Interviewer: Which surface of the target does this binder cover?

Designer: The target is PqqD, a pyrroloquinoline quinone biosynthesis protein from Alphaproteobacteria. The binder, a nanobody, covers a mostly helical patch that also takes in a loop and a little of a strand. All structures and outcomes here are computed, with no experimental check.

Interviewer: The target sequence is: MIGATSQPRLARGVRLQADRVRGGFNLLAPEHVLRVNASSVAILDLCDGQRSLDQIVDQLATNYAIDRDRIERDARALLDDLVARRMVEA

The starting nanobody is: QVQLQESGGGLVQAGGSLRLSCTTSGFTIIFNPLSWFRQAPGEEREFVGAIVAAFDYTDYADSVKGRFTISRDNAKNTFYLQMNSLKTEDTAVYYCAKKRKGALTLKPEDMEYWGQGTQVTVSS

Structure prediction before any mutation:
């Protein structure tokens, strides 16, 4: 489980890309592609290996004026899943 | 250049419906919180509702909850206010607005771009 002080980043060879043909966004890994939604893009754009999860959640709450607890739940759920998929390192 | 333009206002009888549009340019609506406000003569601008499309989040003032719905069409860079069960107290100029990045709230002082406004008049 990712913690408040974890410093997540995309794993080596993984990148985020807009899908200009179908719309939406993809997370590209060496062996597969995962389709992701706009909130995932917003979260992952802040995952630079330097920001803690707590800092990422604070920045998102400020950028979007949304309840911090909701953003934290969404960010934890996404990042735990992507760590399990080996697409995010923390 | 950021622009917002409201349309769809007009005269309607109490109990009726109207749909307002806010056409935007210069930014994408999915990553930018957008709000509707209204102002009756002699009164302050009042929050009506907001949409944060990236997080599928909407919020509404208590006075309109259940009667008004905000939606968007990302391809048209447009968001909407569907107003049902209109009351005479809904009479106002309606504005759409874009939140200033870094601002903590959806209050009027935290909006950086405003539309020109569109008049909604609800007759009894």
């Amino acid at each position: 489980m990712i913690g408040a002080t974890s410093q997540p980043r995309l794993a080596r060879g993984v990148r985020l890309q807009a899908d200009r043909v179908r719309g939406g966004f993809n997370l590209l890994a060496p062996e597969h592609v995962l389709r992701v939604n706009a909130s995932s893009v917003a979260i992952l754009d802040l995952c630079d290996g330097q920001r803690s999860l707590d800092q990422i959640v604070d920045q998102l709450a400020t950028n979007y004026a949304i309840d911090r607890d909701r953003i934290e739940r969404d960010a934890r759920a996404l990042l735990d899943d992507l760590v399990a998929r080996r697409m995010v390192e923390a | 250049q950021v622009q917002l333009q409201e349309s769809g206002g007009g005269l309607v009888q109490a109990g009726g419906s109207l749909r307002l549009s806010c056409t935007t340019s210069g930014f994408t609506i999915i990553f930018n919180p957008l709000s509707w406000f209204r102002q009756a003569p002699g009164e302050e601008r009042e929050f009506v509702g907001a949409i944060v499309a990236a997080f599928d989040y909407t919020d509404y003032a208590d006075s309109v909850k259940g009667r008004f719905t905000i939606s968007r069409d990302n391809a048209k860079n447009t968001f909407y206010l569907q107003m049902n069960s209109l009351k005479t107290e809904d009479t106002a100029v309606y504005y759409c607005a874009k939140k200033r990045k870094g601002a903590l709230t959806l209050k009027p002082e935290d909006m950086e771009y405003w539309g020109q406004g569109t008049q909604v008049t609800v007759s009894s």

Numbering runs sequentially along each chain, with no antibody scheme, and every mutation is in the binder. Is Ile30→Trp + Ala54→Gly something I'd regret ordering?

Designer: Probably; predicted binding is far worse than for the start. Both original residues rest against the target's Ala38, and Ala54 shares a backbone hydrogen bond with target Ser39. The variant cannot be placed reliably. Tryptophan's bulk or glycine's flexibility could be responsible.

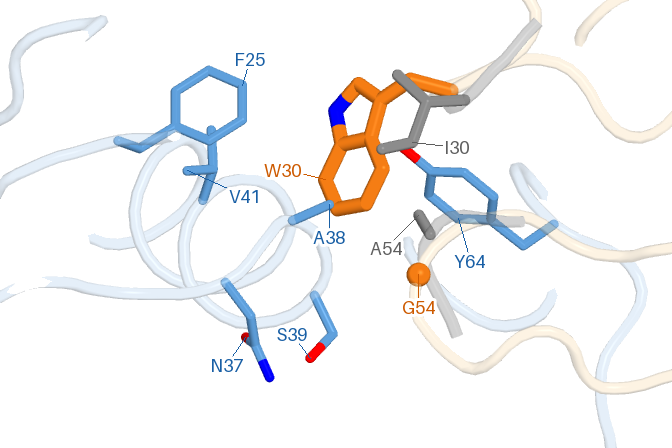
Ile30→Trp + Ala54→Gly overlaid on the earlier pose, with old side chains gray, new ones orange and target residues, including Ala38 and Ser39, blue. Only one of the repeated predictions is pictured each time, with dashes for its possible hydrogen bonds; the discussion ignores those that don't recur across predictions.

Interviewer: Predict the effect of Val52→Tyr + Phe55→Ile on complex formation.

Designer: It is predicted to be strongly disfavoured. In the binder's CDR2 loop, Val52 meets the target's Tyr64 and Ile66, while Phe55 nestles among target Ser39, Ala42, Tyr64, Ile66 and Ile71. No dependable pose emerges after the change, and neither mutation can be blamed alone.

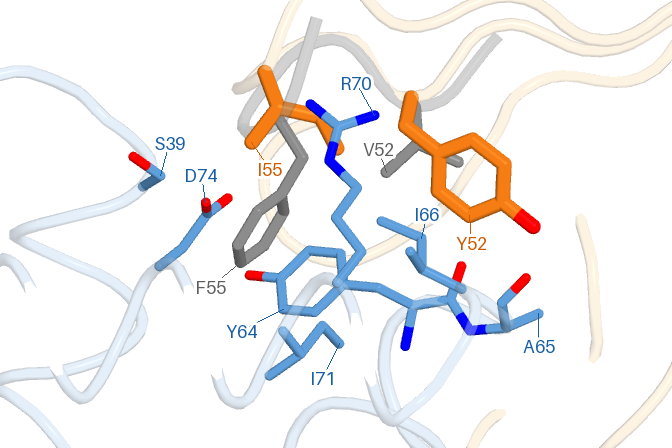
Val52→Tyr + Phe55→Ile overlaid on the earlier pose, near target Tyr64 and Ile66.

Interviewer: Does Phe55→Gln weaken or strengthen the association?

Designer: It greatly weakens the predicted association, leaving no convincing complex. The phenyl ring occupies a largely nonpolar pocket, with its residue's backbone hydrogen-bonded to target Arg70. A flexible, polar glutamine is probably a poor substitute there.

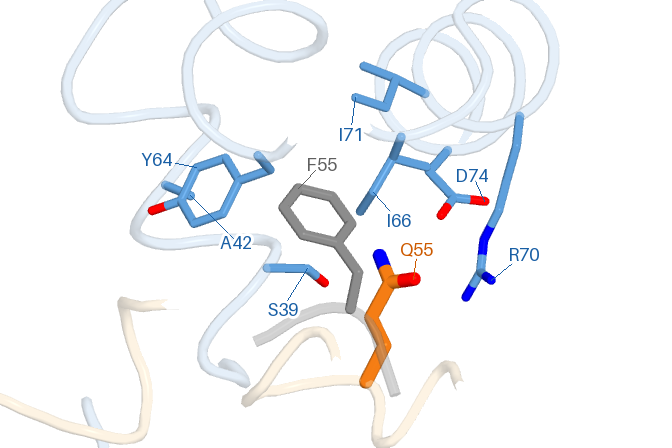
Phe55→Gln overlaid on the earlier pose, near target Ala42, Tyr64 and Arg70.

Interviewer: Would Leu104→Pro disrupt binding?

Designer: No, it greatly enhances predicted binding, and this becomes the best design so far. Leu104, in CDR3, lies against target Thr62, whereas proline only grazes Thr62 and Ala65. However, the binder's Lys101 now contacts target Asn63, and its Gly102 makes a backbone hydrogen bond to that residue. Proline restricts the backbone, so it may hold the loop in a more useful shape.

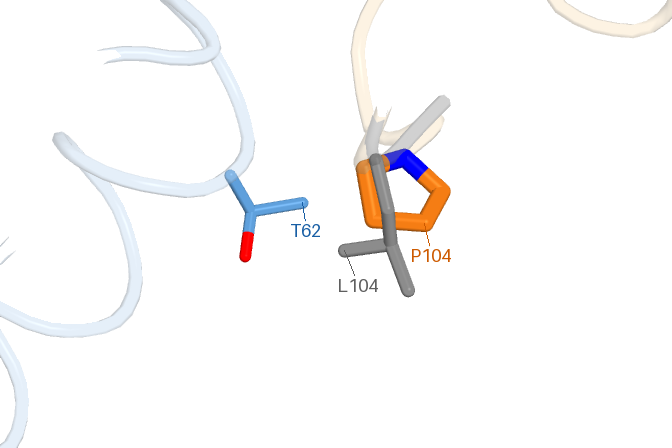
Leu104→Pro beside target Thr62.

Interviewer: On that background, is Gly102→Asp a favourable change?

Designer: Yes, it is predicted to be favourable, and it is carried forward too. Glycine's backbone hydrogen bond to target Asn63 disappears, and the aspartate merely brushes target Thr62. These contacts don't explain the gain.

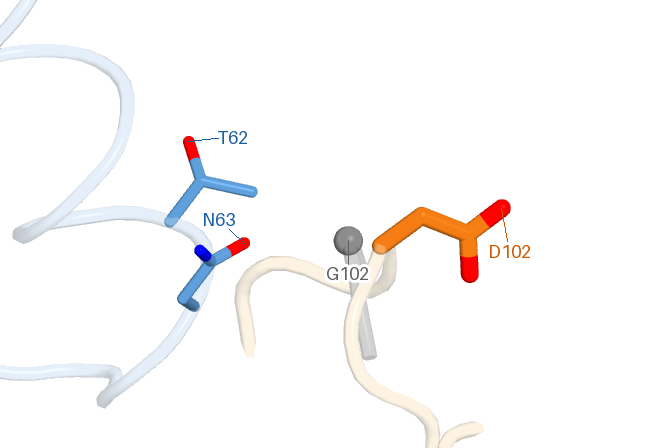
Gly102→Asp beside target Thr62 and Asn63.

Interviewer: Would I regret ordering Phe55→Tyr + Lys99→Arg?

Designer: Probably; modelled binding falls far below the best design so far, with no trustworthy pose. The binder's Lys99, in CDR3, hydrogen-bonds to the backbone of target Thr62 and Asn63 and touches Ala65. Arginine keeps the charge but changes the geometry, while tyrosine brings a hydroxyl to the pocket. Either could matter.

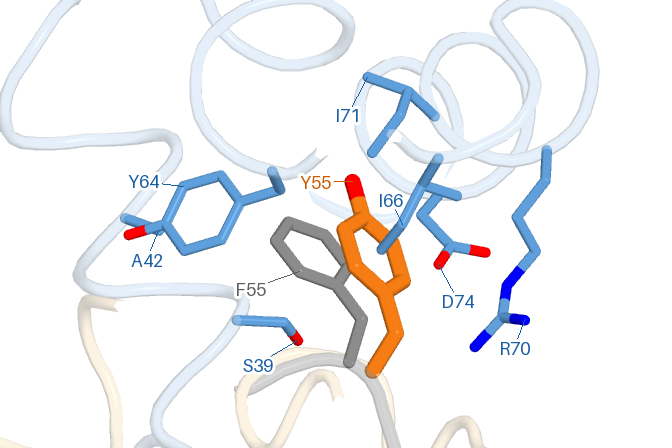
Phe55→Tyr overlaid on the earlier pose, near target Ile66, Ile71 and Asp74.

Interviewer: What does Phe55→Arg do to complex formation?

Designer: It is predicted to disfavour it heavily, and the binder finds no clear position. Putting a charge where the ring meets the target's Ala42, Ile66 and Ile71 is likely to be costly.

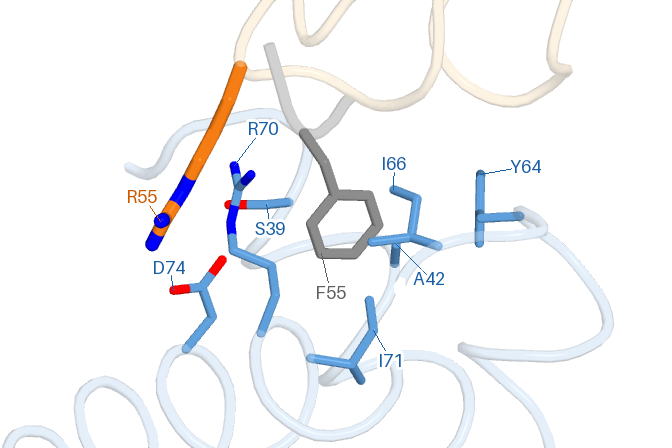
Phe55→Arg overlaid on the earlier pose, near target Ala42, Ile66 and Ile71.

Interviewer: Does Phe31→Leu + Ala103→Tyr weaken or strengthen the association?

Designer: It weakens it in the prediction. Phe31, in CDR1, spans the target's Phe25, Ala38 and Val41. Leucine keeps only Val41, though it adds a backbone hydrogen bond to target Tyr64. Binder position 103 hardly reaches target Thr62 with either side chain. That suggests the lost ring matters, but the pair doesn't isolate it.

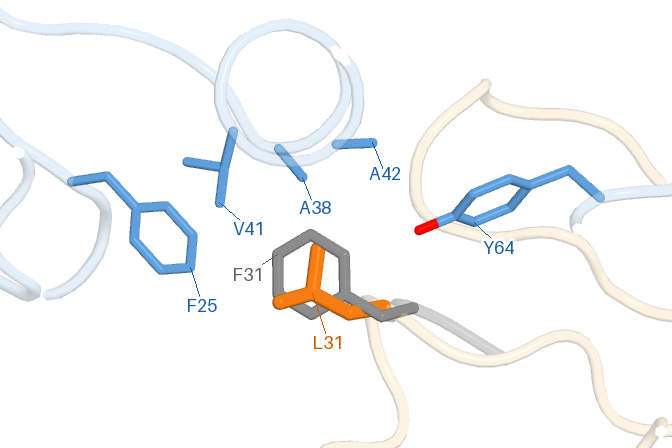
Phe31→Leu beside target Phe25, Ala38, Val41 and Tyr64.

Interviewer: Would Pro33→Ile + Phe55→Leu disrupt binding?

Designer: Yes, predicted binding is severely disrupted. Pro33, in CDR1, leans on target Tyr64, as does the binder's Phe55. With both replaced, the pose is too uncertain to read new contacts from.

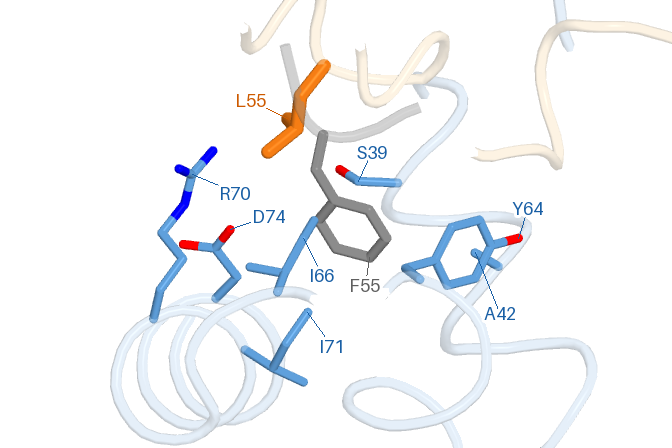
Phe55→Leu overlaid on the earlier pose, near target Tyr64 and Ile66.

Interviewer: Could you say whether Phe31→Asn is favourable?

Designer: It is predicted to be unfavourable. Asparagine gives up the ring's contacts with target Phe25, Ala38 and Val41 and only skims Tyr64. This single mutation supports the idea that the patch prefers a large nonpolar partner.

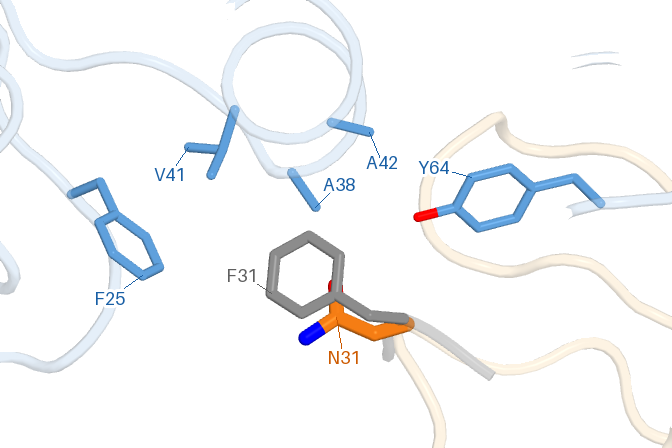
Phe31→Asn beside target Phe25, Val41 and Tyr64.

Interviewer: Is Phe55→Pro an order I'd regret?

Designer: Probably; binding is expected to be much worse, and no reliable complex appears. Proline lacks the phenyl ring's reach into the pocket, and it may also distort the backbone that bonds to target Arg70.

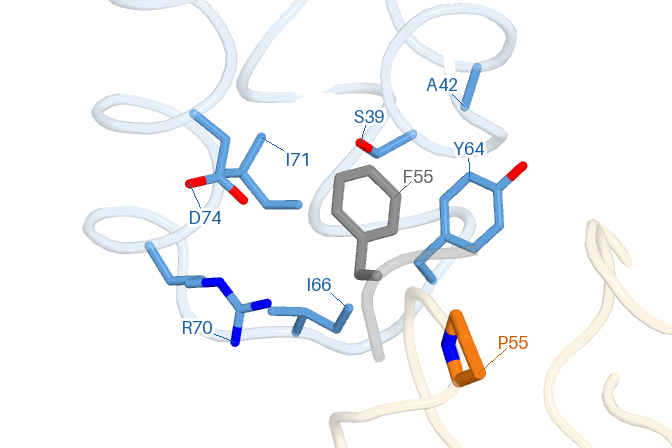
Phe55→Pro overlaid on the earlier pose, near target Ile66 and Arg70.

Interviewer: Predict how Phe55→Arg + Ala103→Leu affects complex formation.

Designer: It is predicted to be strongly disfavoured, with the binder's placement unresolved. Ala103 has only a glancing contact with target Thr62 to lose. Phe55→Arg alone already causes a large drop, and the leucine does not rescue it.

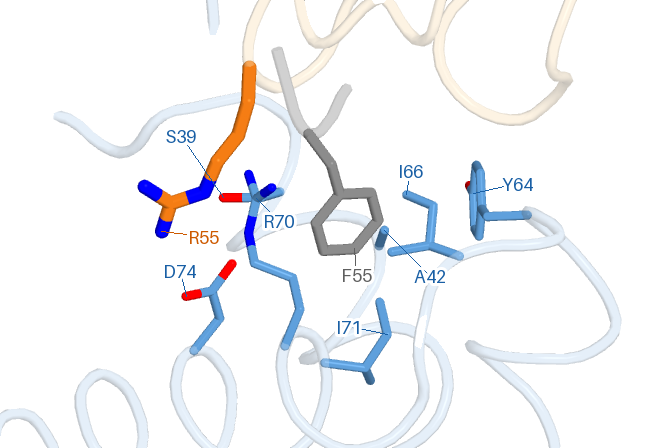
Phe55→Arg overlaid on the earlier pose, near target Tyr64, Arg70 and Asp74.

Interviewer: Does Phe55→Leu by itself weaken or strengthen the association?

Designer: It sharply weakens the computed association. Leucine retains contact with the target's Ser39, Tyr64 and Ile66, and the backbone bond to Arg70, but loses Ala42 and Ile71. New contacts from binder Tyr57 to target Arg70, and binder Lys99 to target Tyr64, don't compensate. Being hydrophobic seems insufficient without the ring's size and shape.

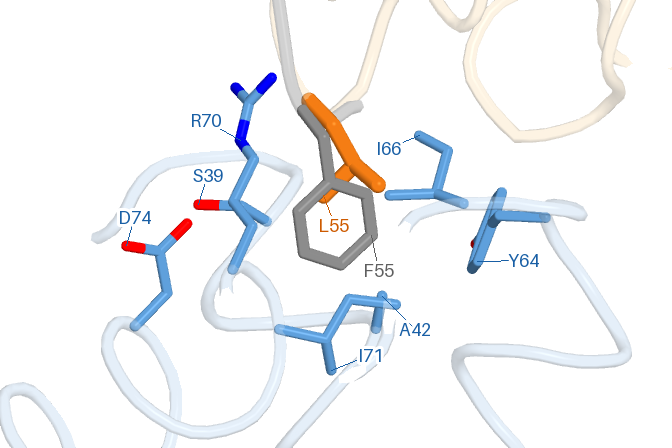
Phe55→Leu among target Ser39, Ala42, Tyr64 and Ile71.

Interviewer: Would Ala54→Leu disrupt binding?

Designer: Yes, modelled binding suffers badly. Leucine touches the target's Ala38, Ser39 and Tyr64, but alanine's backbone hydrogen bond with Ser39 is gone. Binder Phe31 also loses target Val41, and binder Phe55 loses target Ala42. The larger side chain may prop the surfaces apart.

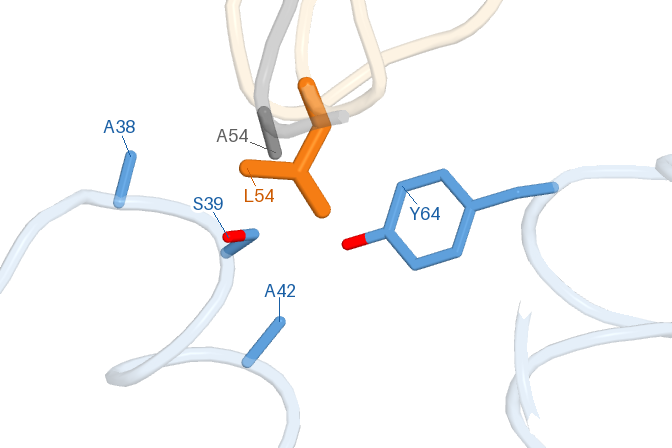
Ala54→Leu beside target Ala38, Ser39 and Tyr64.

Interviewer: Is Lys99→Thr + Thr105→Arg a favourable change?

Designer: No, it is predicted to be very unfavourable, and it yields no credible pose. Threonine is probably too short for lysine's hydrogen bonds to the target backbone at Thr62 and Asn63. The binder's Thr105 scarcely meets target Ala65, but a bulky arginine there could also contribute.

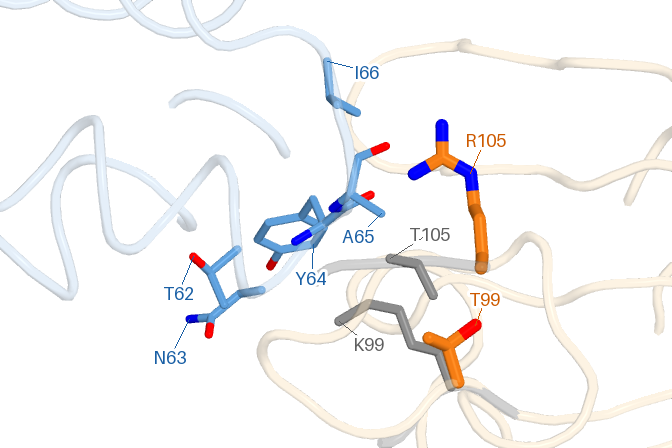
Lys99→Thr + Thr105→Arg overlaid on the earlier pose, near target Thr62, Asn63 and Ala65.

Interviewer: Would I regret ordering Ala54→Ile + Phe55→Tyr?

Designer: Probably; predicted binding gets worse. Isoleucine contacts target Ala38, Ser39 and Tyr64 but lacks the backbone bond to Ser39. Tyrosine keeps most of the ring's contacts, losing target Ala42 and adding packing against Arg70, while binder Lys99 loses target Ala65. The drop is milder than for the other variants at position 55, perhaps because an aromatic ring remains and Lys99 is kept, though the effects can't be separated.

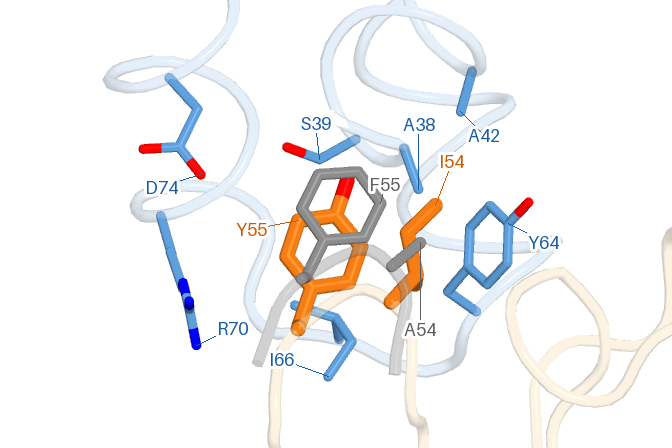
Ala54→Ile + Phe55→Tyr among target Ala38, Ser39, Tyr64 and Arg70.

Interviewer: What is the effect of Ala53→Ile + Leu106→Phe on complex formation?

Designer: Complex formation is predicted to be favoured, and both mutations are kept. Position 53, in CDR2, has no consistent target contact before or after. In CDR3, phenylalanine sits against target Ala65 as leucine does, while binder Ile30 loses target Ala38. The ring might cover Ala65 better, or isoleucine might steady CDR2, but the contacts don't settle it.

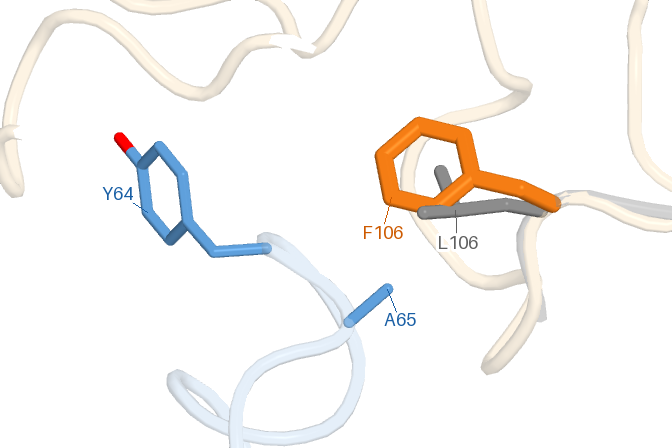
Leu106→Phe beside target Tyr64 and Ala65.

Interviewer: Which design ranks highest overall?

Designer: The one carrying Ala53→Ile + Gly102→Asp + Leu104→Pro + Leu106→Phe. It is predicted to bind far better than the start, with a confidently modelled interface. Its sequence is: QVQLQESGGGLVQAGGSLRLSCTTSGFTIIFNPLSWFRQAPGEEREFVGAIVIAFDYTDYADSVKGRFTISRDNAKNTFYLQMNSLKTEDTAVYYCAKKRKDAPTFKPEDMEYWGQGTQVTVSS

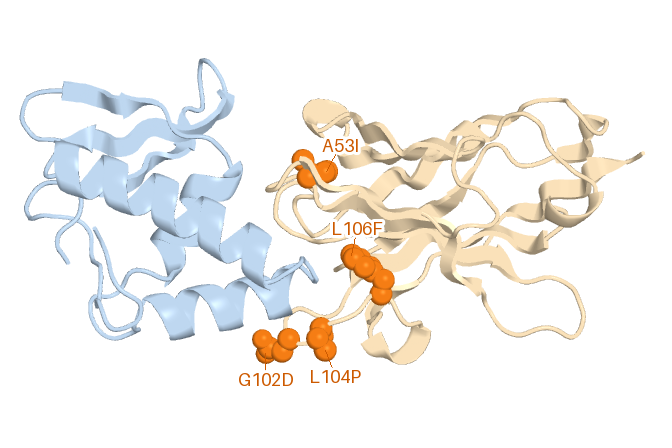
The whole final complex, with the target pale blue, the binder pale orange and side chains that differ from the start as orange spheres.

Interviewer: So what does this target want from a binder?

Designer: The predictions favour two aromatic anchors. The binder's Phe55 fills the pocket lined by target Ser39, Ala42, Tyr64, Ile66 and Ile71, and its Phe31 covers target Phe25, Ala38 and Val41. They also favour a small alanine at binder position 54, with its backbone bonded to target Ser39. The binder's Pro33, Val52 and Tyr57 complete the packing around target Tyr64 and Ile66, though their individual importance is untested.

In CDR3, proline at 104 gives the largest predicted gain, apparently through loop shape. Aspartate at 102 helps too, and in the final model it hydrogen-bonds to target Gln59. That design also has Lys99 reaching the target backbone, Lys101 against target Asn63 and Phe106 against target Ala65, the last favoured together with binder Ile53.

The predictions argue against polar, charged or smaller replacements for either anchor, and against extra bulk at position 54. Changes to Lys99 deserve caution as well, although the evidence there comes only from paired mutations.